# Designing a minibinder against CheD

The target is CheD, a probable chemoreceptor glutamine deamidase from Bacillota. Its site is made mostly of loops, including G23 to C27, M92 to F95 and S131 to G133, with M46, L47, F53 and F102 also facing the binder.

Target sequence: MDYLVGIGEYRIADAPSTVTTRGLGSCVGVIIYDCSRRAGGLAHVMLPNSKDFSTFTNPYKFADLAVPALHRELCLKGCSYMQAKIAGGAKMFTFSSDRSGFDIGMRNIEQVRRVLSELGVPLVASDVGGSWGRTVILNTETGITQVRTVGRGESEL

The 66-residue binder lays its second helix along this site, while its first helix meets target F93 and F95.

Starting binder: MIKKILKKVKKARKEFEKSMKKIDKILEKAGNSKSNKALRMIFLADSSEVLAKFNEIEEILKKKLQ

All structures and binding outcomes here are computed, not measured. Substitutions always refer to the binder, and each candidate is built on and compared with the current lead, initially the starting design.

## The F102 flank and the binder's loop

R40->P is a predicted step backward from the current lead. The arginine, in the second helix, rests on target F102 near the like-charged target R99. Proline keeps the F102 contact and removes that charge, but binder K37 loses hold of F102. Proline lacks a backbone NH, so it probably disturbs the helix.

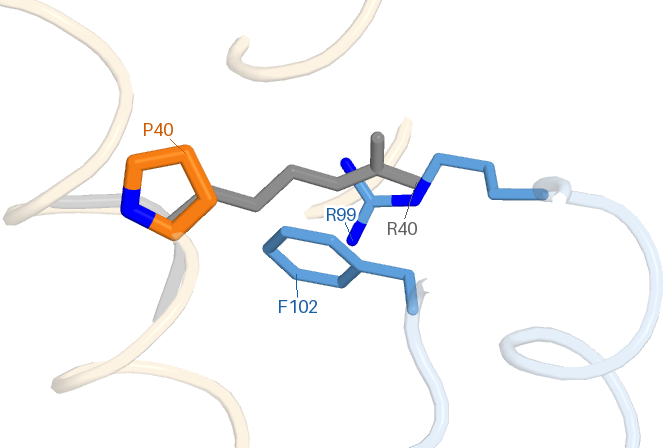
R40->P beside target R99 and F102, with the old side chain gray, the new one orange and target residues blue. Here and below, any dashes link polar atoms that lie close in one sampled model; some don't hold up in repeat predictions, and the text doesn't count them.

In a word, the prediction for N32->D is neutral. Neither residue at this loop position touches the target steadily, and although binder K37 leaves target F102, the lead stands.

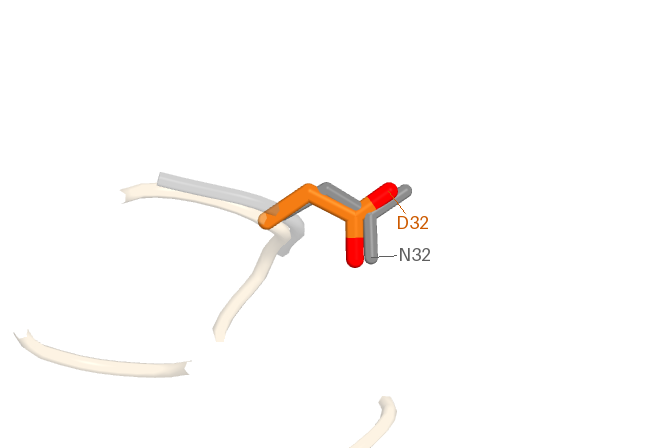
N32->D, with no target residue near enough to draw.

## Along the second helix

E17->I, R40->L and E49->Q together register as affinity-neutral in the model and are not kept. Position 17, in the first helix, goes from grazing target F93 and F95 to no steady contact. L40 lies against target R99 and F102. Q49 gives up the glutamate's hydrogen bond to target H44 but adds backbone bonds to target G23 and S26. Gains and losses may cancel, or all may be small.

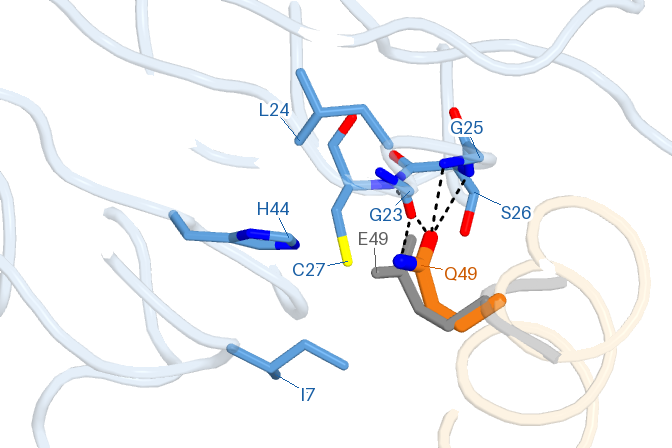
E49->Q among target I7, G23 to C27, and H44.

Predicted binding for the candidate with L44->V, E56->T and E59->P seems weaker than the lead's. V44 keeps target F95 but trades F102 for F93 and I104. T56 loses the salt bridge to target R22, and P59 still meets target V150. The lost bridge and the poorer helix-forming residues are both plausible causes.

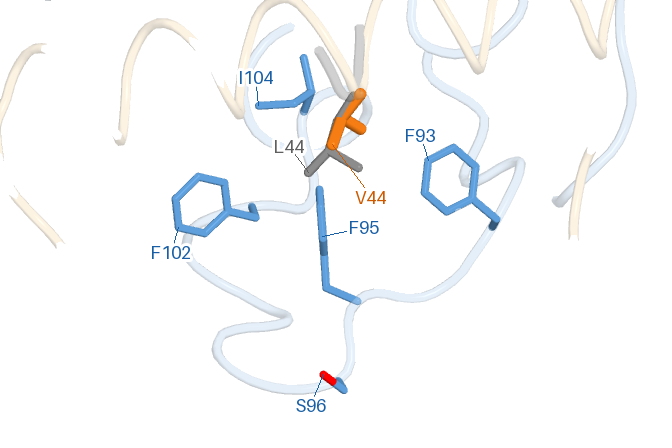
L44->V near target F93, F95, F102 and I104.

Given I42->Y and L51->A, modelled binding rises, and this candidate becomes the lead. The isoleucine touches only target F53, whereas tyrosine also reaches M46 and L47. A51 keeps the leucine's contacts with target M92 and F93, and binder R13 and E17 settle against F93, though binder E56 loses its salt bridge. Broader hydrophobic coverage or a closer fit may explain the gain, but the substitutions are not tested separately.

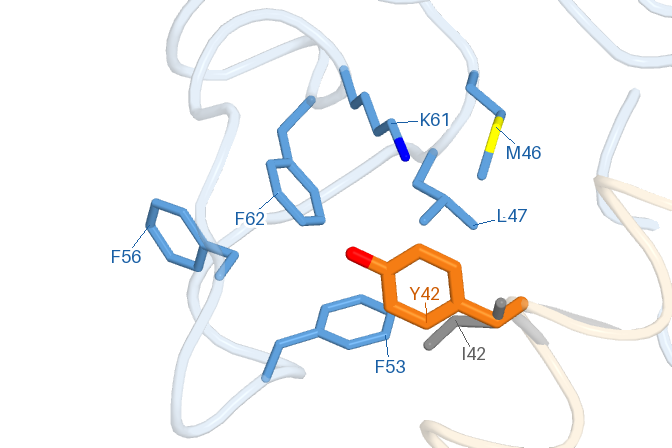
I42->Y near target M46, L47, F53 and K61.

N55->Q is a predicted improvement over the lead and is carried forward. The asparagine touches target V150 and hydrogen-bonds to the backbone of target G133. Glutamine keeps both and also reaches target M92 and the S131 backbone, while binder E56 regains its bridge to target R22 and binder R13 disengages. The extra methylene probably places the amide better against this loop.

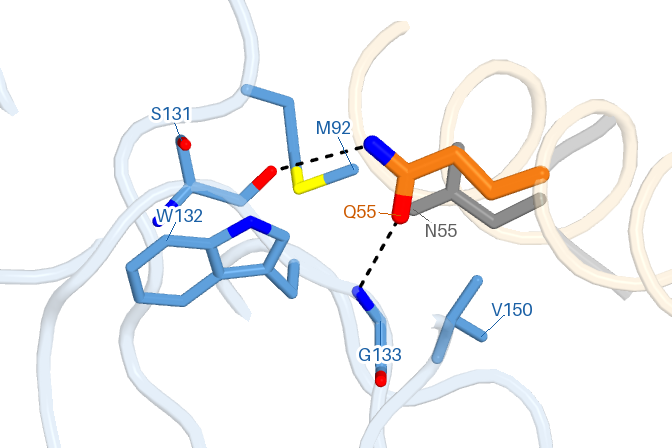
N55->Q beside target M92, S131 to G133, and V150.

For D24->N, A45->D and S47->G together, the computed verdict is far worse. N24 stays on target F95, but G47 only brushes target F93, which the serine contacts firmly. D45 gains a hydrogen bond to target S26 while putting a charge where alanine meets target M46 and L47. Burying that charge is likely costly, and glycine may loosen the helix.

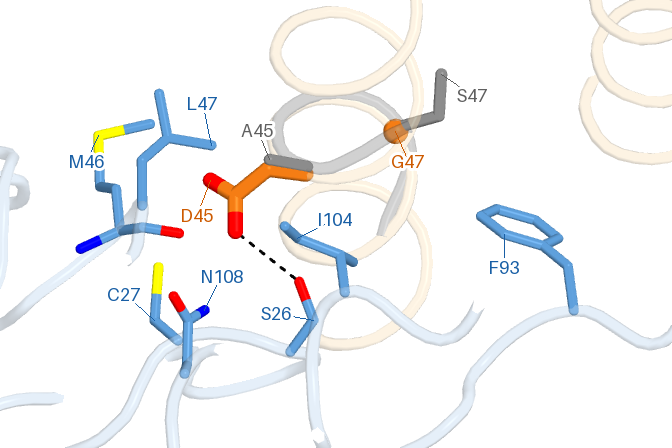
A45->D and S47->G near target S26, M46, L47 and F93.

K53->P is modelled as affinity-reducing. The lysine sits near the like-charged target R22, and proline makes no steady contact. As at position 40, helix disruption probably outweighs any relief from repulsion.

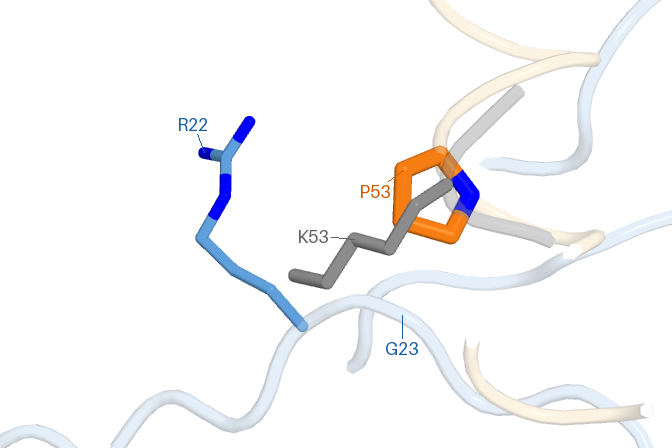
K53->P near target R22 and G23.

## The F53 patch and the middle of the site

The A38->W variant seems to bind less strongly than the lead in the prediction. Both residues touch target F53, so the large ring finds no new partner, and binder K34 loses its hydrogen bond to the target K51 backbone. The bulk may nudge this end of the helix away.

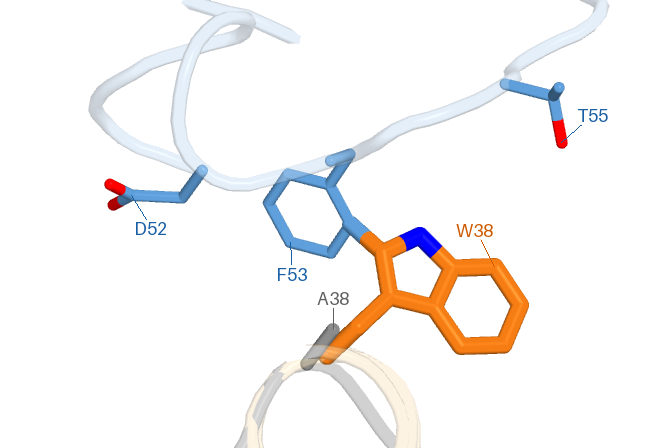
A38->W beside target D52, F53 and T55.

With D24->Y, L44->F and S48->W, predicted binding drops sharply. Y24 stays on target F95, and F44 adds target I104 to the leucine's contacts. W48 spreads across target A90 to F93 but forfeits the serine's hydrogen bonds to target S26. Binder M20 and K37 lose contacts, and binder Y42 loses a hydrogen bond to target K61, suggesting that the combined bulk unseats the binder.

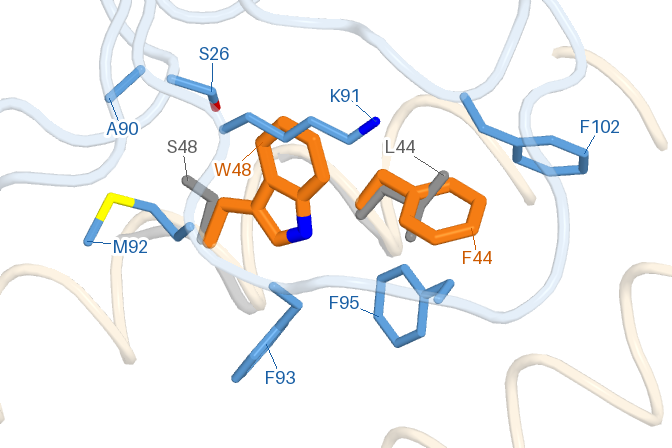
S48->W and L44->F near target S26, A90 to F93, F95 and F102.

K37->N with A38->G is neither a gain nor a loss in predicted binding, so the lead stays. N37 still meets target F102. G38 largely gives up the alanine's contact with target F53, but binder K34 now touches that ring, perhaps compensating.

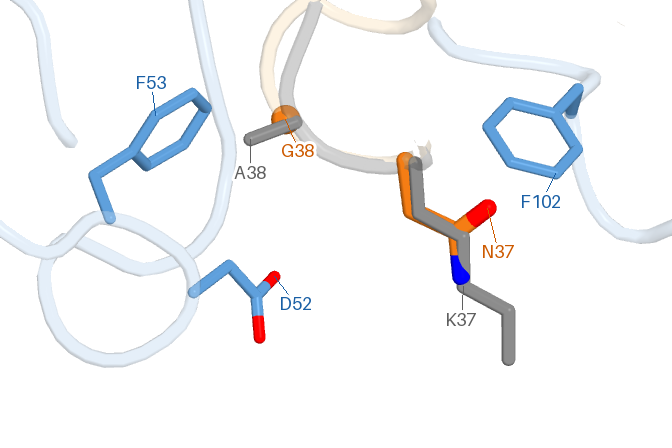
A38->G and K37->N near target D52, F53 and F102.

The prediction for E17->R, A45->F and E59->S is much worse. In the lead, E17 meets target F93, A45 sits against target M46 and L47, and E59 touches target V150 and bonds to the G151 backbone. The candidate has no reliable modelled placement, so its contacts cannot be read. Crowding at position 45 is one possible cause.

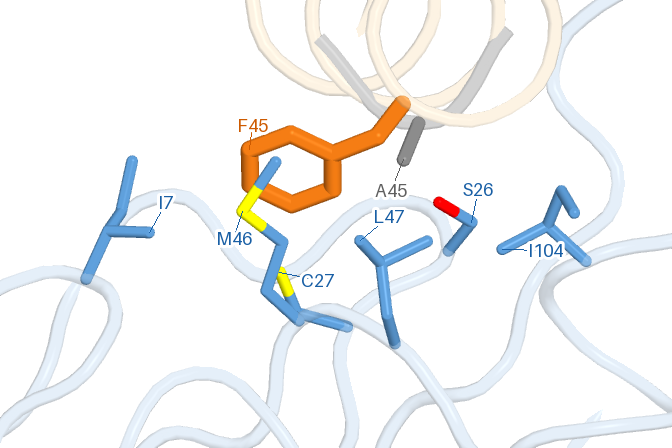
A45->F near target I7, S26, C27, M46, L47 and I104.

## The G23 loop and the edges of the site

R13->A, E49->T and A52->V are together predicted to enhance affinity, and they form the new lead. Position 13 has no steady contact before or after. T49 keeps target I7 but drops the glutamate's hydrogen bonds to target G25, C27 and H44. V52 extends the alanine's contact with target G23 to M92 and G133, and binder E17 gains hydrogen bonds to target T94. Valine may fill spare room, and threonine may avoid the cost of burying a charge, but neither is tested alone.

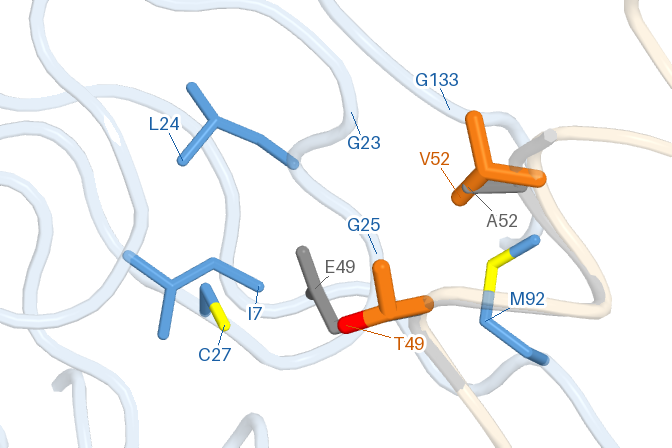
E49->T and A52->V near target I7, G23 to G25, C27, M92 and G133.

Modelled binding for K37->N alone seems level with the lead, and it is not kept. Asparagine meets target F102 as lysine does, so the positive charge appears dispensable.

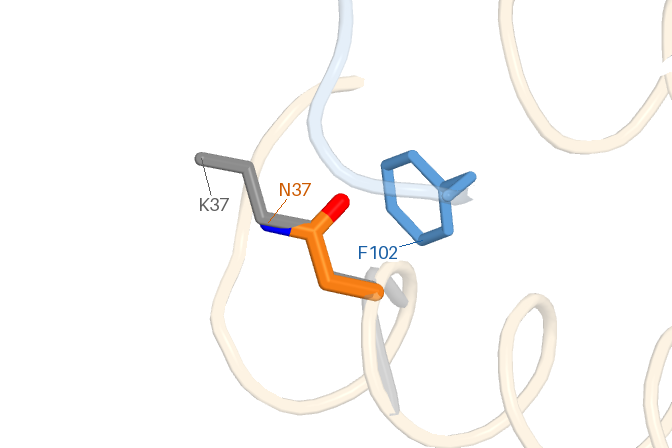
K37->N beside target F102.

Given N32->D on this lead, predicted binding stays level. The loop position again has no steady target contact, and the asparagine stays.

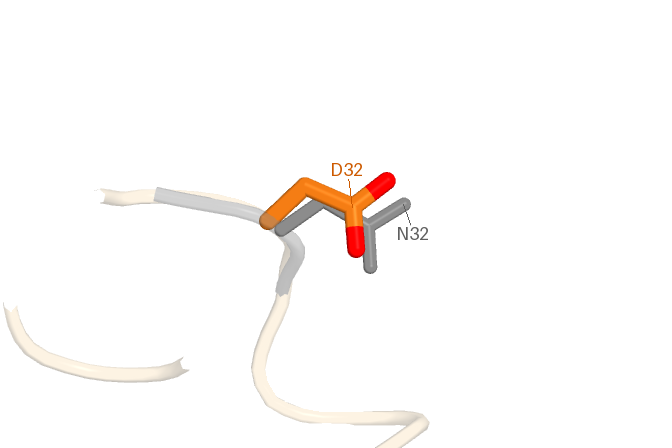
N32->D, with no target residue in drawing range.

A45->R with Q55->F is a large predicted step backward, and the model cannot place this binder with confidence. Arginine brings bulk and charge to the alanine's seat on target M46 and L47. Phenylalanine cannot make the glutamine's hydrogen bonds to the target S131 and G133 backbone. Either could be responsible.

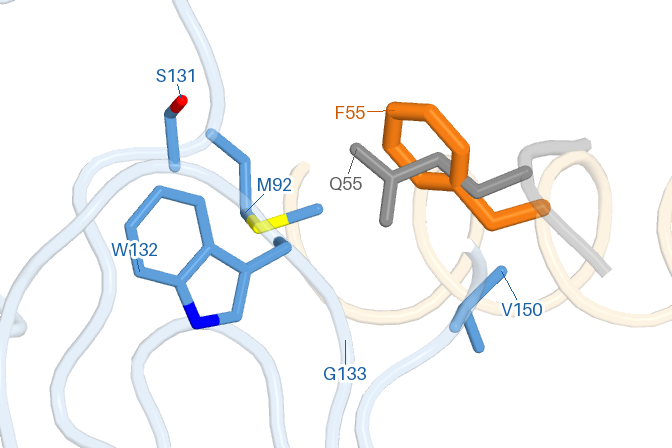
Q55->F beside target M92, S131 to G133, and V150.

## The overall interface

The best design carries R13->A, I42->Y, E49->T, L51->A, A52->V and N55->Q. It is predicted to bind far better than the starting design, with a confidently modelled interface.

Final binder: MIKKILKKVKKAAKEFEKSMKKIDKILEKAGNSKSNKALRMYFLADSSTVAVKFQEIEEILKKKLQ

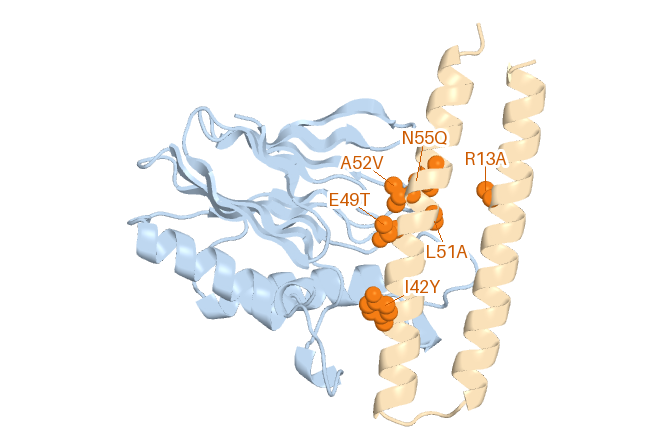
The final complex, with the target pale blue, the binder pale orange and side chains that differ from the start as orange spheres.

The predictions favor an unbroken second helix with a closely fitted, largely hydrophobic face. Binder M41 and L44 cover target F53, F95, F102 and I104, while the first helix lies on target F93 and F95. Binder Y42 meets target M46 and K61, and the compact T49, A51 and V52 fit against target I7, G23, M92 and F93, though these were introduced only in groups.

Polar side chains appear most useful where they reach the target's loops: binder Q55 at S131 and G133, the clearest single gain, and binder S48 at S26. Binder positions 32 and 37 tolerate the polar swaps tried.

The predictions argue against proline in the second helix and tryptophan at binder position 38. They also favor keeping binder positions 45 and 48 small, with 45 uncharged. Every candidate that enlarges either fares far worse, although each carries other substitutions too.